Biochemist: The target is an SbsA Ig-like domain-containing protein from Spirosoma telluris, possibly just one domain of it, and the binder is a nanobody.

Target: MIGMAPFENGAQSVSTSTSVVTLRFSQKMDTRYYSFGKGPLGIESMARVKRLLGFSEDAKSFSFELEVKPNQRCQLMIGSSFRNENGDRLKPYLIDFKTID

Starting nanobody: QVQLQESGGGLVQAGGSLRLSCAASGNIGSIKNGGWYRQAPGKERELVAGIDADDRTNYADSVKGRFTISRDNAKNTVYLQMNSLKPEDTAVYYCAVSPFYGSPESDDYDYWGQGTQVTVSS

Where is the site?

Structural biologist: Mostly on target loops, around R32 to K38, I43 to V49, S80, S81 and R89, with L52 and L76 contributed by strands. The nanobody reaches it mainly through CDR3. Numbering runs sequentially along each chain, without an antibody scheme. All structures and outcomes here are computed, not measured. Each trial modifies the template, meaning the best design so far.

Biochemist: Binder S103, in CDR3, lies against target Y33 and Y34 and hydrogen-bonds to the backbone of R32 and Y34. Any binding benefit from S103->K?

Structural biologist: None. It's a large predicted liability, and no reliable pose emerges. A long, charged lysine probably cannot reproduce serine's close bonds to the backbone.

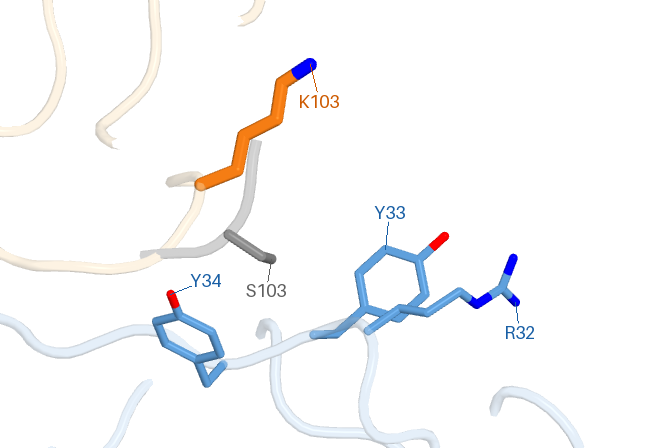
Binder S103->K beside target R32, Y33 and Y34, with the old side chain gray, the new one orange and target residues blue. Here and below, any dashes link polar atoms that lie close in one sampled model; some don't hold up in repeat predictions, and the text doesn't count them.

Biochemist: Binder F100, also in CDR3, rests on target F36, G37, K38, M46 and L76. How does F100->I change affinity?

Structural biologist: Probably lowers it. The complex becomes uncertain. Isoleucine is still hydrophobic, but its shorter, branched shape may cover this patch less well.

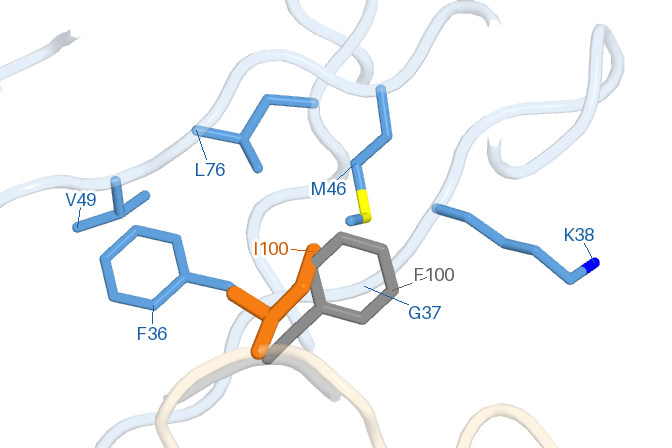
Binder F100->I with target F36, K38, M46 and L76.

Biochemist: Take F100->R, at that same patch, with G102->E, where the binder's glycine grazes target Y34 and S35. Tell me whether the variant gains or loses affinity.

Structural biologist: It loses heavily in the prediction, with no dependable pose. Arginine could be unwelcome near target K38, and glutamate could crowd the loop, but their effects can't be separated.

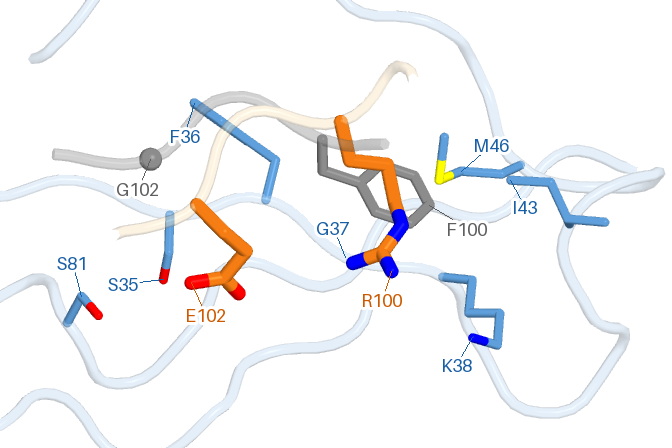
Binder F100->R and G102->E with target S35, F36, K38 and M46.

Biochemist: Back to binder S103 and its backbone partners. Any benefit from S103->A?

Structural biologist: None. It's a predicted liability, and the pose is unresolved. Alanine is essentially serine without the hydroxyl, which suggests the side-chain hydrogen bonds matter.

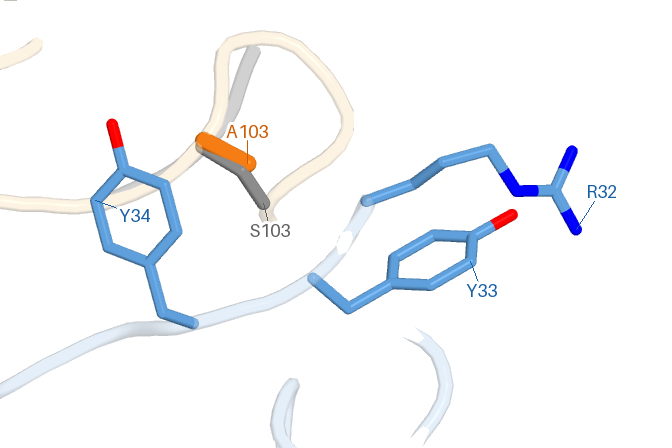
Binder S103->A with target R32, Y33 and Y34.

Biochemist: In CDR3, S106 bonds to the backbone of target Y34, while D108 bonds to target S35, S81 and the S80 backbone. How do S106->E and D108->G together change affinity?

Structural biologist: They probably lower it greatly, and no trustworthy complex forms. Glycine removes a well-connected carboxylate, and glutamate adds bulk near the target backbone. Either could be responsible.

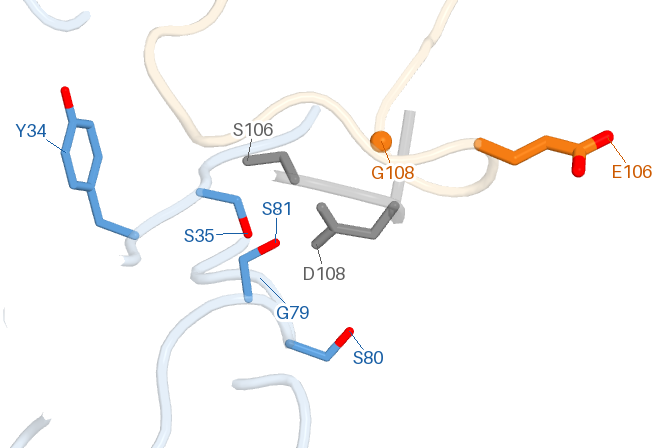
Binder S106->E and D108->G with target Y34, S35, S80 and S81.

Biochemist: Does S103->G, at the binder serine bonded to target R32 and Y34, gain or lose affinity?

Structural biologist: A large loss is predicted, again without a settled pose. Glycine lacks the hydroxyl and may also loosen the loop.

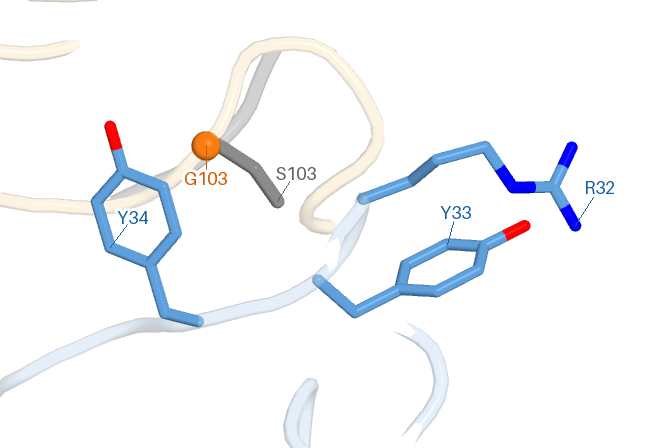
Binder S103->G with target R32, Y33 and Y34.

Biochemist: Any benefit from F100->Y, at the binder ring lying over target F36 and M46?

Structural biologist: Yes, a predicted benefit, and it enters the template. Tyrosine keeps the packing on target F36, G37, K38, M46 and L76. No new hydrogen bond appears, so the contacts don't explain the gain.

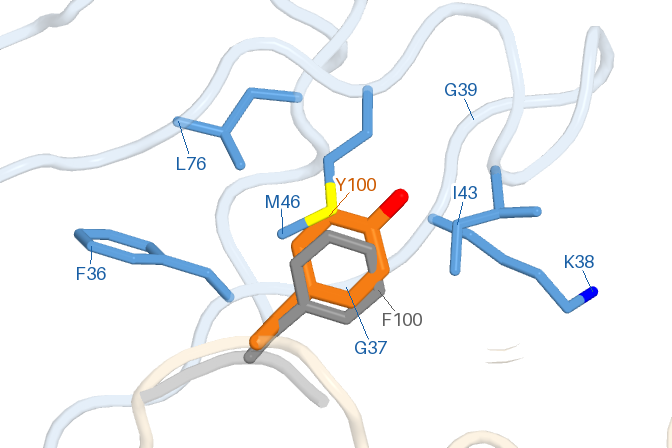
Binder F100->Y with target F36, G37, K38, M46 and L76.

Biochemist: Binder I28, in CDR1, just brushes target I43. What does I28->T do to affinity?

Structural biologist: Probably lowers it. Threonine makes no lasting contact with the target. Even a light hydrophobic touch may help, or isoleucine may support CDR1's shape.

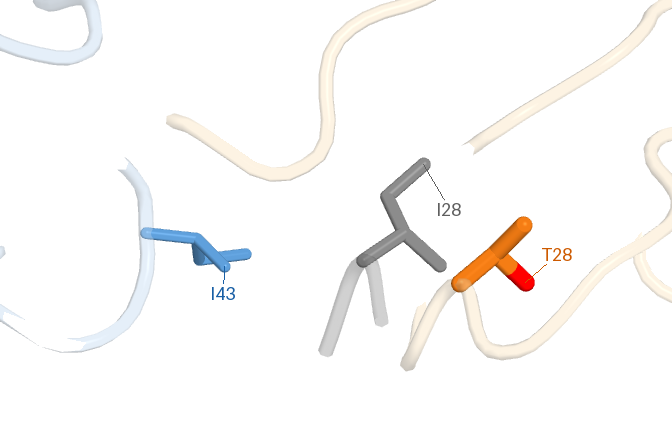
Binder I28->T with target I43.

Biochemist: Binder D110, in CDR3, sits against target G37 and K38 and bonds to the K38 backbone. Does D110->N gain or lose?

Structural biologist: It loses a great deal of predicted affinity, and the pose becomes unreliable. Asparagine is nearly the same size, so the negative charge near that lysine, or a carboxylate's way of accepting hydrogen bonds, seems important.

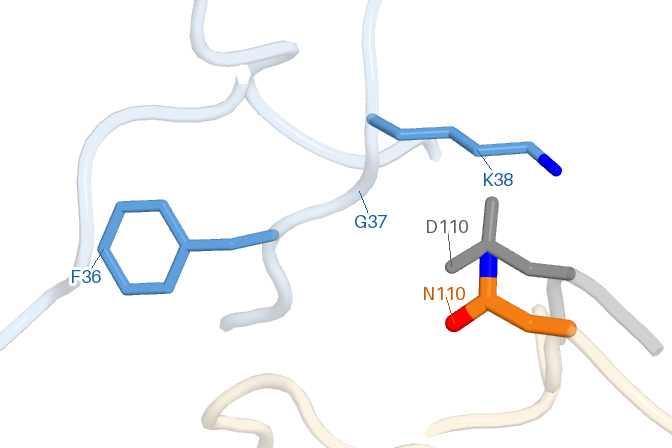
Binder D110->N with target F36, G37 and K38.

Biochemist: Binder Y100 covers the patch around target M46. Its neighbor Y101 pairs backbone to backbone with target F36 and leans on F36, V49 and L52. Any benefit from Y100->D with Y101->W?

Structural biologist: No predicted benefit, no harm, so the template stays. Aspartate touches target F36, M46, R48 and V49, leaving G37, K38 and L76. Tryptophan keeps the old contacts, both new residues bond to the V49 backbone, and binder I28 settles onto target I43. These gains may offset the lost ring packing.

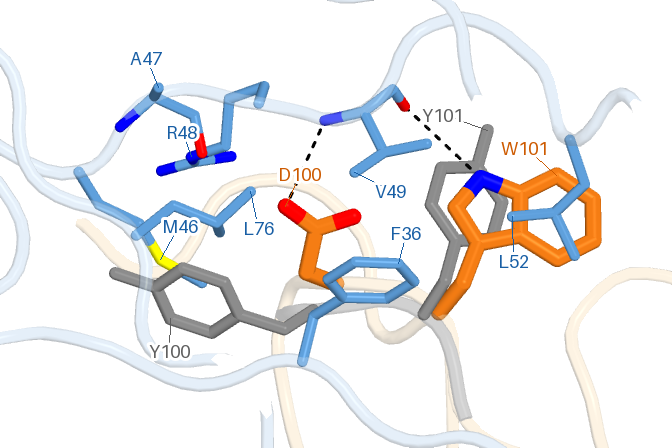
Binder Y100->D and Y101->W with target F36, M46, R48, V49 and L52.

Biochemist: In CDR3, E105 rests on target Y33, and S106 bonds to the target's Y34 backbone. How do E105->R and S106->A change affinity?

Structural biologist: They probably raise it, and both are carried forward. Arginine still rests on Y33, although close to the like charge of target R32. Alanine only skims target Y34, S35 and S81, and binder S103 loses its side-chain bond to Y34. The contacts don't account for the improvement, and neither replacement can be credited alone.

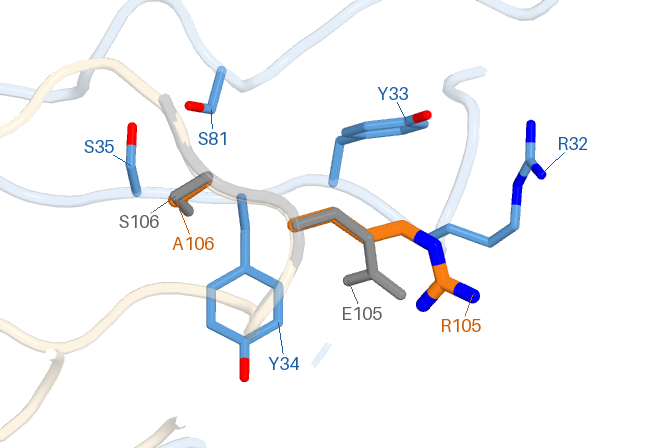
Binder E105->R and S106->A with target R32, Y33, Y34 and S81.

Biochemist: Binder D107, in CDR3, hydrogen-bonds to target S81 and forms a salt bridge with R89. Does D107->W gain or lose affinity?

Structural biologist: It's predicted to lose badly, with no convincing pose. Tryptophan cannot make the salt bridge and is probably too bulky for this polar spot.

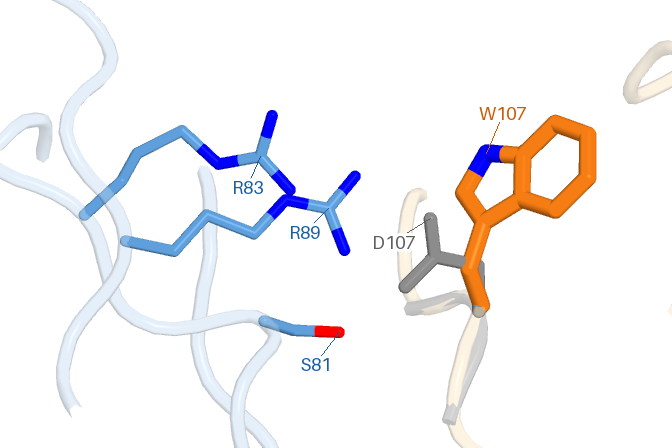
Binder D107->W with target S81, R83 and R89.

Biochemist: Binder N33, in CDR1, has no consistent target contact. Any benefit from N33->R?

Structural biologist: Yes, a predicted benefit, and the template takes it on. Arginine bonds to the backbone of target F36, and binder S103 regains its side-chain bond to target Y34. The longer side chain seems to reach a backbone carbonyl that asparagine cannot.

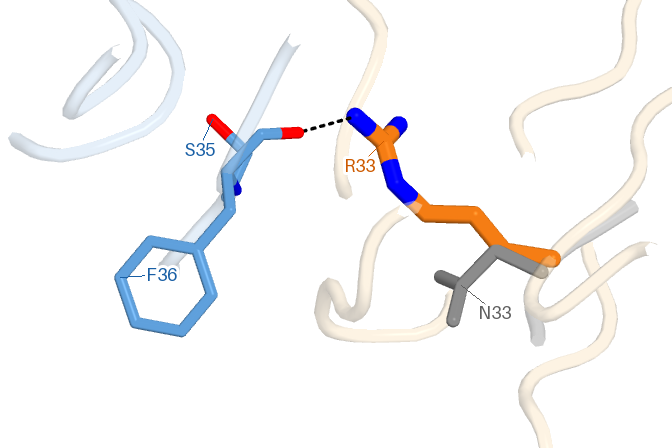
Binder N33->R with target S35 and F36.

Biochemist: Binder S103 now bonds to target R32 and Y34 and lies against Y34. How does S103->W change affinity?

Structural biologist: Probably lowers it sharply, leaving no credible pose. Despite the tyrosines nearby, this position appears to need a small hydroxyl close to the backbone, which a large ring can't supply.

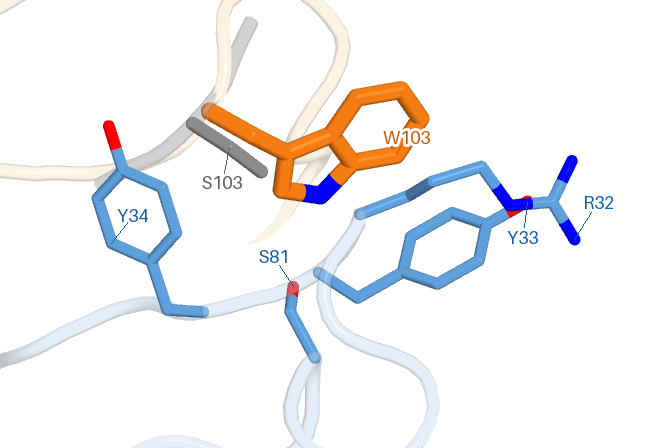
Binder S103->W with target R32, Y33, Y34 and S81.

Biochemist: Binder D52, in CDR2, makes no stable contact, and Y111, in CDR3, leans on target K38. Gain or loss for D52->E with Y111->W?

Structural biologist: A large predicted loss. Yet glutamate gains a bond to target Y34, tryptophan stays on K38, and binder S103 adds packing on target Y33. The contacts leave this unexplained.

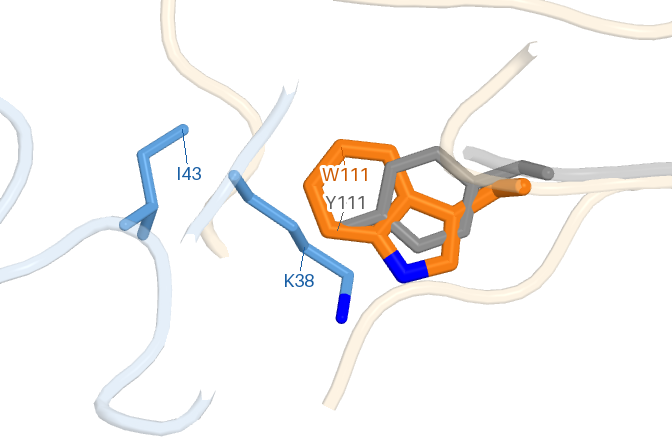
Binder Y111->W with target K38 and I43.

Biochemist: Now pair D52->E with I28->W, at the binder isoleucine that brushes target I43. Any benefit?

Structural biologist: None. It's a major predicted liability. Tryptophan packs on I43 and glutamate again bonds to target Y34, while binder D110 slips off target G37. D52->E is common to both losing pairs, which makes it a suspect, but it is never tested alone.

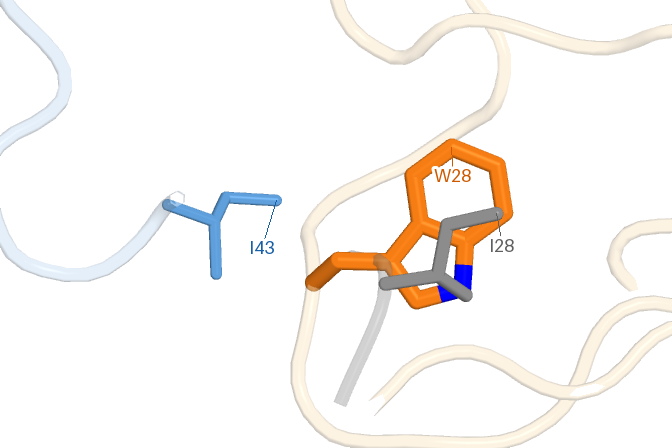
Binder I28->W with target I43.

Biochemist: Binder P99, in CDR3, rests on target I43, next to Y100 on its patch. How do P99->A and Y100->I change affinity?

Structural biologist: They probably lower it a lot. Alanine leaves I43, and isoleucine keeps target F36, G37 and M46 but misses K38 and L76. Binder R33 loses its bond to F36, and binder D110 loses its G37 packing and K38 backbone bond. Losing both proline's rigidity and the ring's reach may unsettle the loop.

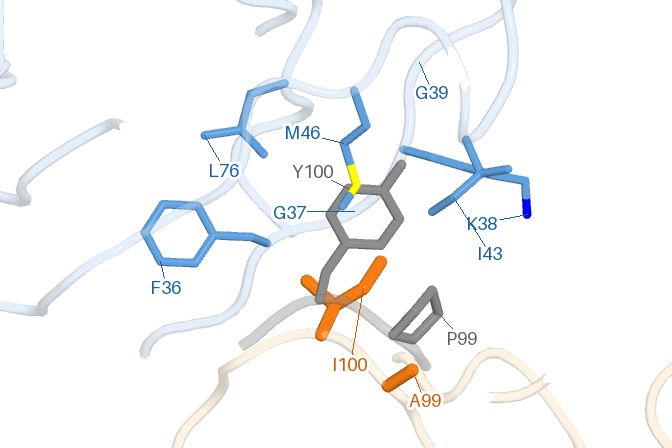
Binder P99->A and Y100->I with target F36, K38, I43, M46 and L76.

Biochemist: Binder Y100 and Y101 flank target F36, reaching M46 and L76, and V49 and L52, respectively. Does Y100->F with Y101->F gain or lose affinity?

Structural biologist: It loses, by prediction. Position 100 keeps its contacts. F101 retains the backbone pairing but no longer packs on F36, and binder D110 comes off target G37. The result agrees with the earlier preference for tyrosine at 100, so the cost at 101 is unclear.

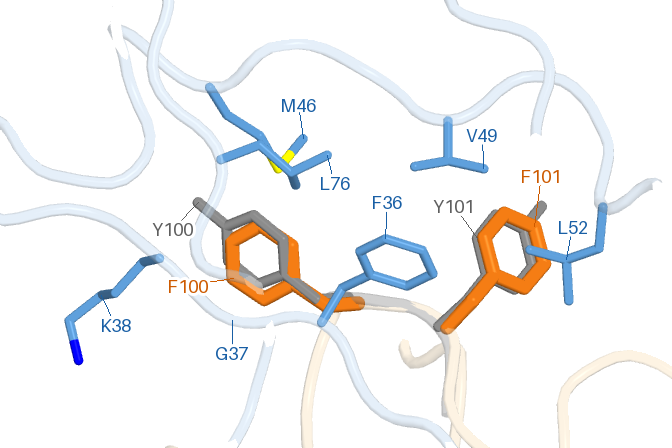
Binder Y100->F and Y101->F with target F36, M46, V49, L52 and L76.

Biochemist: Binder S103 bonds to the backbone of target R32 and Y34, and binder R105 lies on target Y33. Any benefit from S103->N with R105->Y?

Structural biologist: None. It's a severe predicted liability. Asparagine keeps the R32 bond and the backbone pairing with Y34, but lacks the side-chain bond to Y34. Tyrosine stays on Y33 and removes the like-charge pairing. The other results at 103 point toward the lost serine, though R105->Y may contribute.

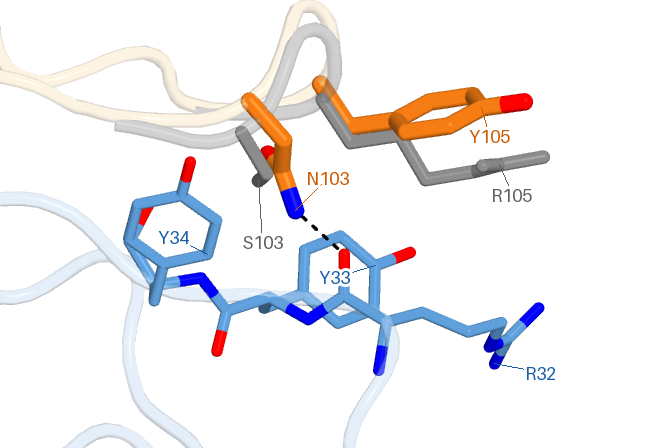
Binder S103->N and R105->Y with target R32, Y33 and Y34.

Biochemist: Which design comes out best overall?

Structural biologist: The template carrying N33->R, F100->Y, E105->R and S106->A. It is predicted to bind far better than the start, with a confidently modelled interface.

Final nanobody: QVQLQESGGGLVQAGGSLRLSCAASGNIGSIKRGGWYRQAPGKERELVAGIDADDRTNYADSVKGRFTISRDNAKNTVYLQMNSLKPEDTAVYYCAVSPYYGSPRADDYDYWGQGTQVTVSS

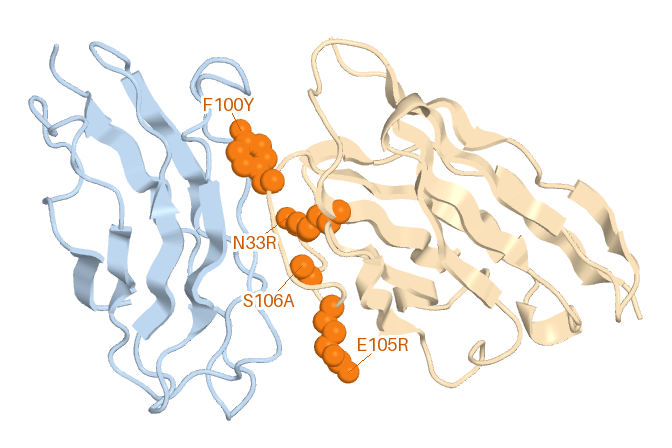
The whole final complex, with the target pale blue, the binder pale orange and side chains that differ from the start as orange spheres.

Biochemist: So what does this target want from a binder?

Structural biologist: The predictions favor a CDR3 that hydrogen-bonds along the backbone of the target's R32 to K38 loop and covers the hydrophobic surface beside it. On the binder, that means tyrosine at 100 over target F36, M46 and L76, an aromatic at 101 against V49 and L52, and serine's small hydroxyl at 103. Aspartate at 100 breaks even only in the company of tryptophan at 101.

They also favor binder aspartates at 107, facing target R89, and 110, beside K38, and probably at 108, among the target's serines. Arginine at binder 33 adds a backbone bond, and arginine at 105 with alanine at 106 is favored as a pair. Binder I28, P99 and Y111 are best left as they are, though the last two change only in pairs.

The modelling argues against replacing binder S103, putting isoleucine at 100 or removing those carboxylates and, less certainly, against glutamate at binder 52. Extra contacts alone don't ensure better predicted binding.